# A minibinder along a strand of thioesterase THEM4

Target, the acyl-coenzyme A thioesterase THEM4 from an unclassified Pseudofrankia: MCGGCQTAERCRLGIETEQLVDGGVVYTLTCPWESEGGPRVAHGGWTAGVLDEVVGHVPLLHGQLAVTGQLAVRFVKPVPVGWPLRATARLTGREGRRWHVEAELTLASTGALLAAAQAVLVARDVDHFARHEAWLAEQDQSARASGDQSAPDGREEERG

Starting design, an 87-residue minibinder: SDDNRYRMVIEVELENYDDPDFPKSVVFIYVMDPEEIPPIQIFEFDDYTITLRFEIDENGDVFVEVEIEDHVTGEVRTEDYVFPNPN

Computed backbone of the complex, before any changes:
Amino acid sequence: MCGGCQTAERCRLGIETEQLVDGGVVYTLTCPWESEGGPRVAHGGWTAGVLDEVVGHVPLLHGQLAVTGQLAVRFVKPVPVGWPLRATARLTGREGRRWHVEAELTLASTGALLAAAQAVLVARDVDHFARHEAWLAEQDQSARASGDQSAPDGREEERG
Amino acid sequence: SDDNRYRMVIEVELENYDDPDFPKSVVFIYVMDPEEIPPIQIFEFDDYTITLRFEIDENGDVFVEVEIEDHVTGEVRTEDYVFPNPN
């Protein structure tokens, strides 16, 4: 049973705990044996999947739906199957719709770096939706000239 | 003075079916001693399977075949890379 894991995908990745930190997230995890790519070494696809999962969670913690635009994965050392690991991610910058996130995968016992990622996530919610609504309104005649449309009073803060 | 580890940079550009306004790519960066180089790595990334096959020849040069399968179109393409022995 995955303690603290919220999705079947996180359980398949071997994610055991998740902790929110300033500007990011920290996972504790162990590479499951079915993700072995060589003798006691994690398959690179597993490593990339973990790093993609942790970077993608950073915008979500800020209430922002985003899609991956770019992902660079650096494989530094073989990742041992069955050993306690940490995956950490942090926001490093924002520019327009782009969220820059960095992540690291380390041995829990020593802090040794095994792999790292740099990602650009692209926000899709408010700005993209507003442009699409404006385009649709142009097709139907009337537009939201006031600009005071849906201001949903519910904004992040753990409402749910 | 020069680092004798392999530094292999493999950039794969992809079609972004989720957000056509934003280019999609994945970059694999390996910094490894020769004995650490895996023979095969398979990545599932969104609508793609990307397979990297590594071979090191007698001169220590690393040849990488990159196979990209697009699950939306069913097309498969390959790209080849050569990374010379850093020694």
């Amino acid at each position: 049973m995955c303690g603290g894991c919220q999705t079947a995908e996180r359980c398949r990745l071997g994610i055991e705990t998740e902790q929110l930190v300033d500007g990011g997230v920290v996972y504790t995890l162990t590479c499951p044996w079915e993700s072995e790519g060589g003798p006691r070494v994690a398959h690179g696809g597993w490593t990339a999947g973990v790093l993609d999962e942790v970077v993608g969670h950073v915008p979500l913690l800020h209430g922002q739906l985003a899609v991956t635009g770019q992902l660079a994965v650096r494989f530094v050392k073989p990742v041992p199957v069955g050993w306690p690991l940490r995956a950490t991610a942090r926001l490093t910058g924002r520019e327009g719709r782009r969220w820059h996130v960095e992540a690291e995968l380390t041995l829990a016992s020593t802090g040794a770096l095994l792999a790292a990622a740099q990602a650009v996530l692209v926000a899709r919610d408010v700005d993209h939706f507003a442009r699409h609504e404006a385009w649709l309104a142009e097709q139907d005649q009337s537009a939201r000239a006031s600009g005071d449309q849906s201001a949903p009073d519910g904004r992040e803060e753990e409402r749910g | 003075s020069d680092d004798n580890r392999y530094r292999m940079v493999i950039e794969v550009e992809l079609e972004n079916y989720d957000d056509p306004d934003f280019p999609k790519s994945v970059v694999f960066i390996y910094v490894m001693d020769p004995e650490e180089i895996p023979p095969i790595q398979i990545f599932e990334f969104d609508d793609y399977t990307i397979t990297l096959r590594f071979e090191i020849d007698e001169n220590g040069d690393v040849f990488v075949e990159v196979e990209i399968e697009d699950h939306v179109t069913g097309e498969v393409r390959t790209e080849d890379y050569v990374f010379p022995n850093p020694n």

The site centers on a target strand running from V67 to F75. Around it lie the helical residues G44, G45, A48 and D52, the strand residues R98 and V122, and the loop residues H43, V76, P78, R97, R124 and R159. The binder's strand 2 pairs with the central strand through backbone hydrogen bonds, its strand 3 lies against target H43 to A48, and the loop before strand 2 reaches target R97, V122 and R124.

All structures here are predicted, and every binding outcome is computed from them, not measured. Each step makes substitutions in the binder and is compared with the reference, the best design up to that point.

## The paired strand and its flanks

Step 1 makes K24N in the loop leading into strand 2, where the lysine only grazes target T68 and G69. The variant ranks lower than the starting design. It has no reliable modelled placement on the target, so its contacts cannot be read. Asparagine is shorter and uncharged, but the lysine's faint contact does little to explain the loss.

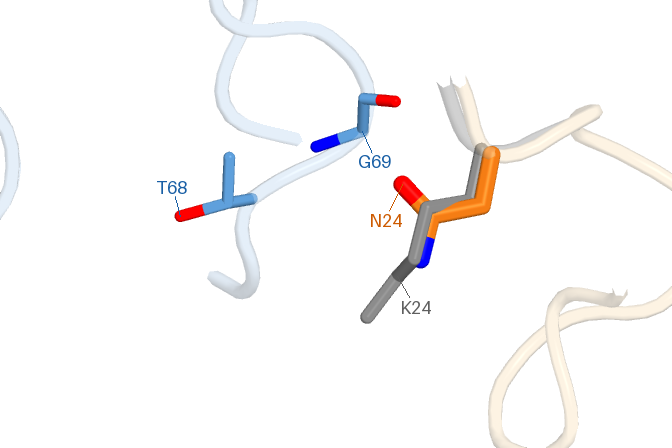
K24N laid onto the reference pose near target T68 and G69, with the old side chain gray, the new one orange and target residues blue. The close-ups each come from a single predicted structure, whose polar contacts are dashed; the description keeps to bonds found in a majority of the models.

Step 2 combines Y30R/Q41M. Binder Y30, on strand 2, rests against target F75, and Q41, on strand 3, hydrogen bonds to the backbone of target G44. Predicted affinity falls, and the binding arrangement becomes uncertain. Arginine gives up an aromatic contact and the methionine side chain cannot donate a hydrogen bond, so either could be responsible.

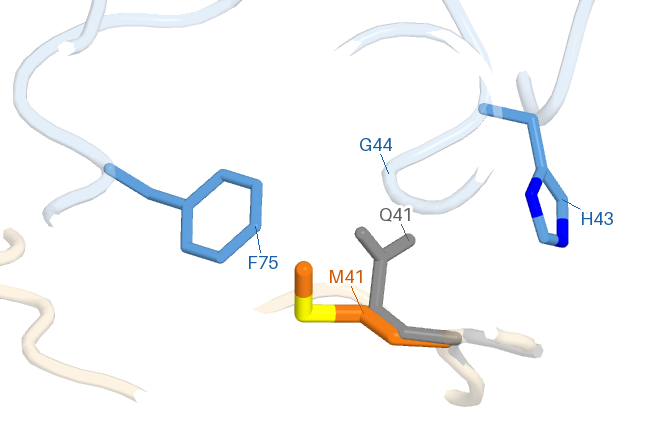
Q41M overlaid on the reference pose, with target H43, G44 and F75.

In step 3, F28R replaces a strand 2 phenylalanine that lightly brushes target V73 and F75. The substitution is expected to hurt. No dependable complex emerges, perhaps because a charged side chain is a poor neighbor for these hydrophobic residues, or because the ring supports the binder's own fold.

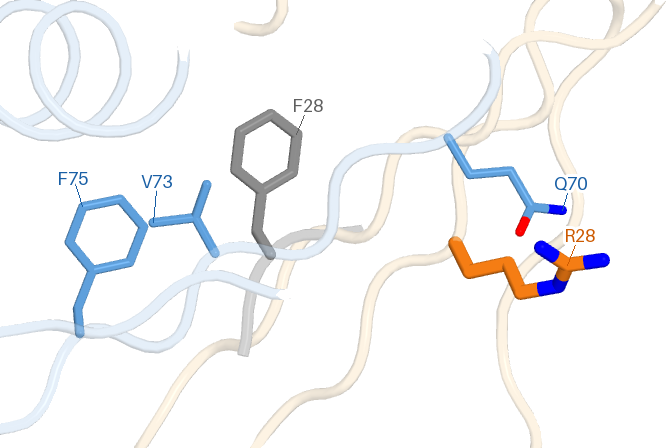
F28R superimposed on the reference pose beside target Q70, V73 and F75.

Step 4 tests D19H/V26A. The binder's loop residue D19 forms a salt bridge with target R97 and leans on R124, while V26 on strand 2 just reaches target L71. This pair ranks lower, with no trustworthy position on the target. Losing a negative charge beside the arginines is a plausible cause, although the smaller side chain at 26 may contribute. The starting design remains the reference.

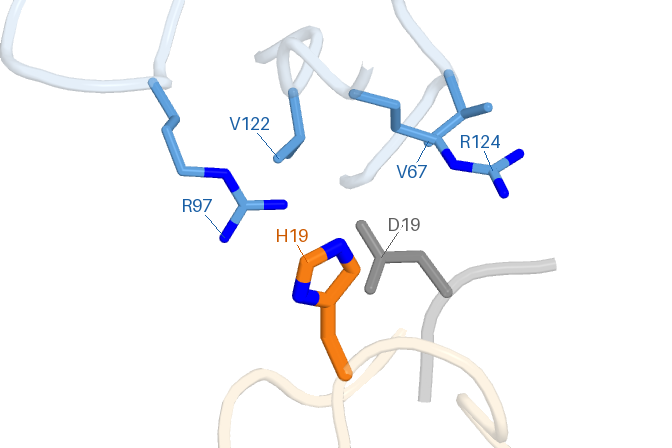
D19H placed on the reference pose among target V67, R97, V122 and R124.

Step 5 introduces V27T/E44D. Binder V27 sits in the middle of the strand pairing, with backbone hydrogen bonds to target L71 and V73 and its side chain against A72. Binder E44, on strand 3, has no persistent contact with the target. Predicted affinity rises sharply, and both substitutions enter the reference.

T27 keeps the same partners, D44 stays off the target, and binder I42 loses its backbone hydrogen bond to target H43. These contacts do not explain the gain. Threonine retains the branched shape that favors a β-strand while adding a hydroxyl, which may suit a partly exposed position, but the credit belongs to the pair.

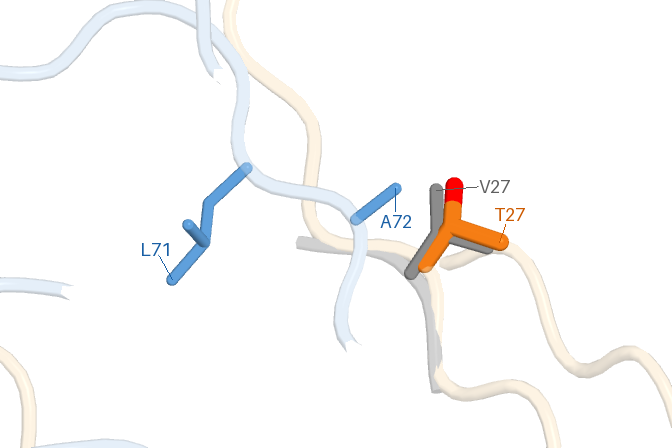
V27T next to target L71 and A72.

Step 6 tries F28S, again at the ring that skims target V73 and F75. The design ranks far lower and cannot be placed with confidence. Since both a long charged residue and a small polar one fare badly here, the likely common cause is loss of the hydrophobic ring.

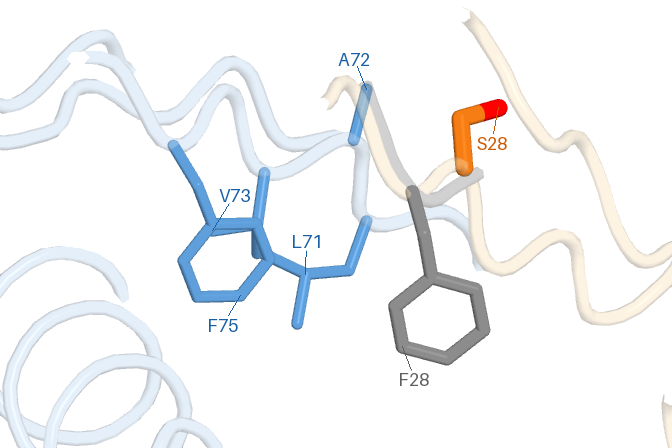
F28S overlaid on the reference pose, with target L71, A72, V73 and F75.

## Strand 3 and the target helix

Step 7 makes F43T. This binder phenylalanine lies against target G44, G45, A48 and F75. The substitution is expected to help, and it is carried forward.

Of those partners, T43 keeps only G45. Elsewhere, binder F28 now settles against target F75, I42 regains its backbone hydrogen bond to target H43, and Q41 loses its bond to the target G44 backbone. The smaller side chain may let the binder seat better against the helix and leave F75 more accessible to F28. A residue with many neighbors is not necessarily the best fit.

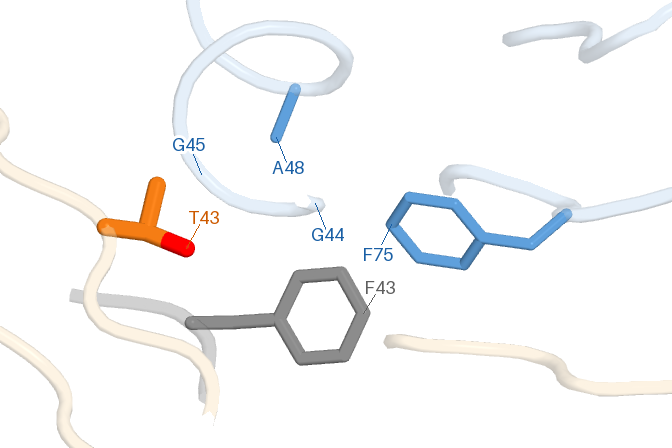
F43T beside target G44, G45, A48 and F75.

Step 8 pairs I42T/V76A. Binder I42 meets target H43 through both a backbone hydrogen bond and packing, whereas the binder's V76, on strand 6, makes no lasting target contact. A large fall in predicted affinity follows, and the docking is unresolved. Threonine could in principle keep the backbone bond but offers less nonpolar surface to the histidine. An effect of alanine on the binder's fold is also possible.

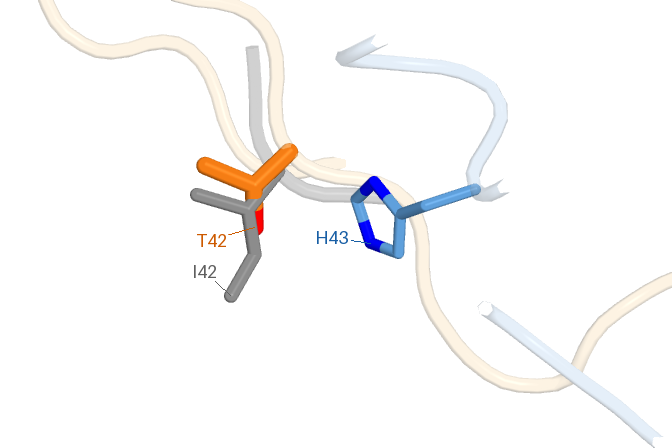
I42T laid onto the reference pose at target H43.

## Along strand 2 and its adjoining loops

Step 9 tests K24L, with the lysine now resting on target G69. The variant ranks much lower and has no well-defined bound position. Neither polar asparagine nor hydrophobic leucine stands in for lysine, which suggests that its charge or its long, flexible chain matters.

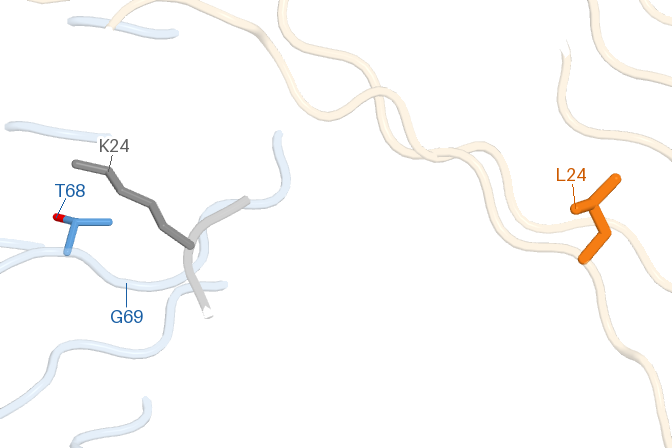
K24L superimposed on the reference pose near target T68 and G69.

Step 10 makes Y17I/T27V, restoring the original valine at 27. Binder Y17, in a loop, has only a glancing contact with target H132, while T27 bonds to the backbone of target L71 and V73 and touches A72. Together the substitutions are expected to hurt badly.

The binder adopts a different pose. V27 keeps the backbone pairing with target V73, loses it with L71, and lies against F75 in place of A72, while I17 has no consistent target partner. This fits a preference for threonine at 27, though neither this step nor step 5 changes that position alone.

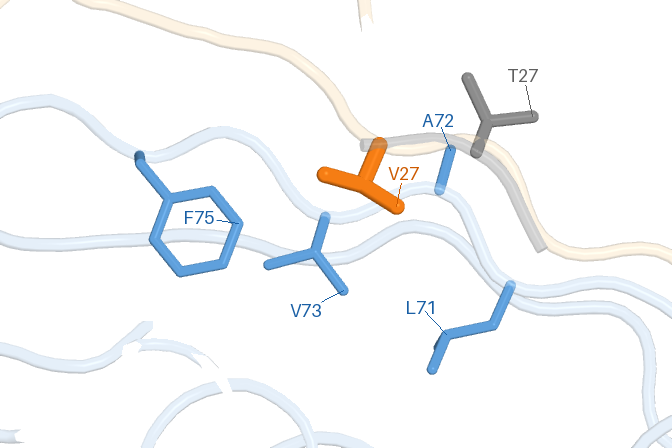
T27V with target L71, A72, V73 and F75.

Step 11 combines S25F/E75R. Binder S25 begins the strand pairing with backbone hydrogen bonds to target G69 and L71, and binder E75, on strand 6, does not regularly touch the target. Predicted affinity drops steeply, leaving no credible model of the complex. A bulky ring may crowd the closely paired backbones, but the charge reversal at 75 cannot be excluded.

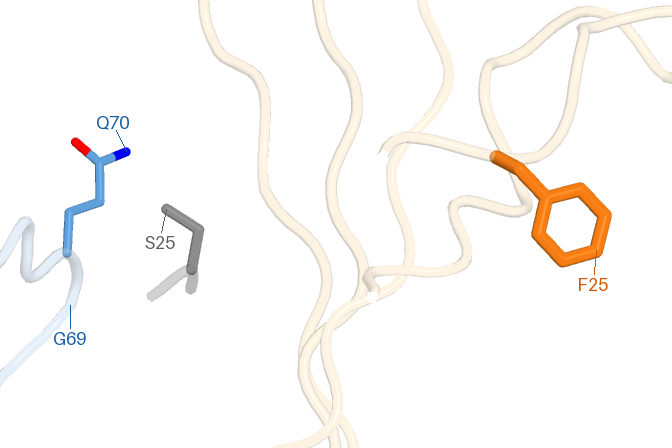
S25F placed on the reference pose beside target G69 and Q70.

In step 12, E36I/V76Y replaces a binder loop glutamate that lies against target P78, along with the strand 6 valine that stays clear of the target. The result ranks far below the reference, and its placement is unreliable. Isoleucine might seem a natural partner for proline, but its branching may strain the loop. Both variants altering binder V76 rank much lower, so a structural role for that valine is also possible.

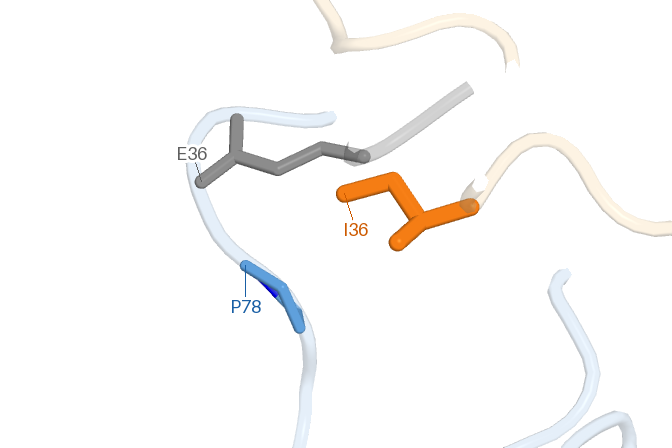
E36I next to target P78.

## The arginine patch

Step 13 introduces D18E/E69F. In the current reference, the binder's loop residue D18 touches target V67, and binder E69, on strand 5, has no stable target contact. Predicted affinity rises, and both substitutions are kept.

E18 forms salt bridges with target R124 and R159, while F69 remains off the interface. Glutamate's extra methylene probably brings the carboxylate within reach of the arginines. That is the visible explanation, although an indirect contribution from F69 is not ruled out.

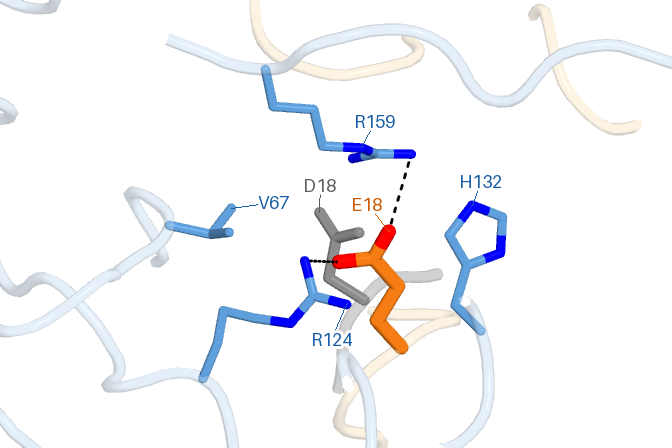
D18E among target V67, R124, H132 and R159.

## The helix contact and the strand center

Step 14 makes Q41M on its own. The binder glutamine now rests against target G44, without its earlier hydrogen bond. This substitution is expected to hurt considerably, and the binder's position is left in doubt. Unlike step 2, this isolates the methionine, and it suggests that a polar amide suits the exposed target backbone better than a nonpolar side chain.

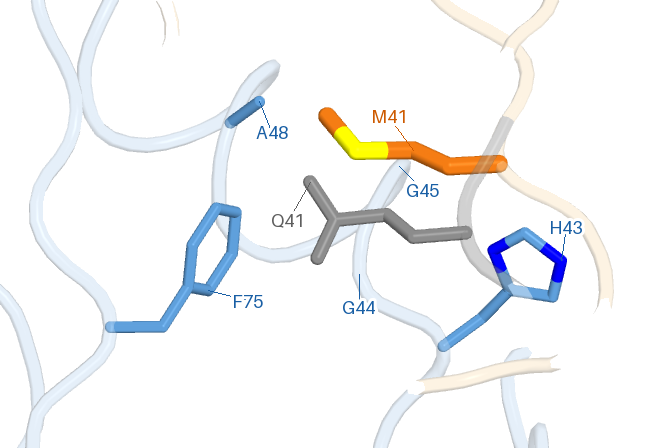
Q41M with target H43, G44, G45, A48 and F75.

Step 15 tries T27L at the residue that pairs with target L71 and V73 and contacts A72. It ranks far lower, with no convincing bound arrangement. Leucine is larger and lacks both the hydroxyl and the branch next to the backbone. It may fit poorly over A72 or weaken the strand.

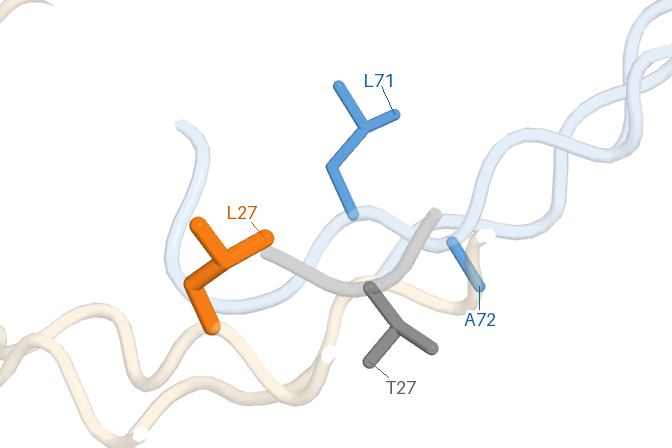
T27L overlaid on the reference pose at target L71 and A72.

## What the target favors

The best design is the reference from step 13, carrying D18E/V27T/F43T/E44D/E69F: SDDNRYRMVIEVELENYEDPDFPKSVTFIYVMDPEEIPPIQITDFDDYTITLRFEIDENGDVFVEVEIFDHVTGEVRTEDYVFPNPN

It ranks far above the starting design, and its interface is predicted with confidence.

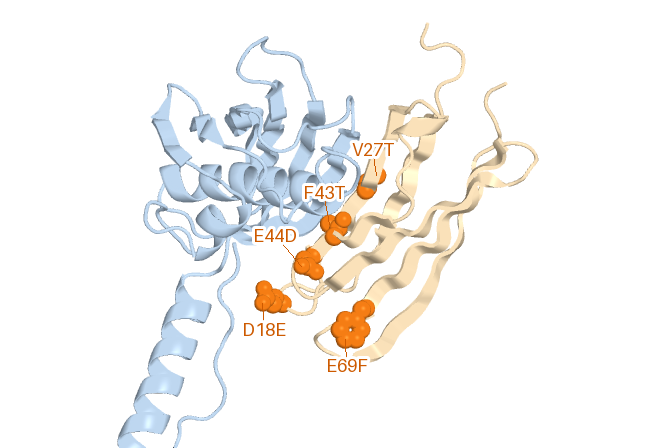
The final complex, with the target pale blue, the binder pale orange and side chains that differ from the start shown as orange spheres.

The predictions favor a binder built around strand pairing, with the backbones of binder positions 25, 27, 29 and 31 bonded to target G69, L71, V73 and F75. Threonine is the preferred residue among those tried at 27, and a small side chain at 25 appears safer than a ring. Aromatic residues at binder 28 and 30 cover target F75.

At the helix, the models favor a small threonine at binder 43 and a polar glutamine at 41, with I42 against target H43. Binder F45, never varied, contacts target D52, T68 and L71. At the arginine patch, acidic binder residues supply the matching charge: E18 to target R124 and R159, D19 to R97, and D47 to R159. Binder F22 lies against target R97, R98 and V122.

The predictions argue against replacing binder K24 with asparagine or leucine, removing the ring at 28, or placing leucine at 27 or methionine at 41. Paired substitutions give less certain warnings against losing the charge at 19 or altering Y17, V26, Y30, E36, I42, E75 and V76 in the binder. Added hydrophobic surface is no dependable gain here, and even lightly touching residues such as K24 and F28 can matter to predicted affinity.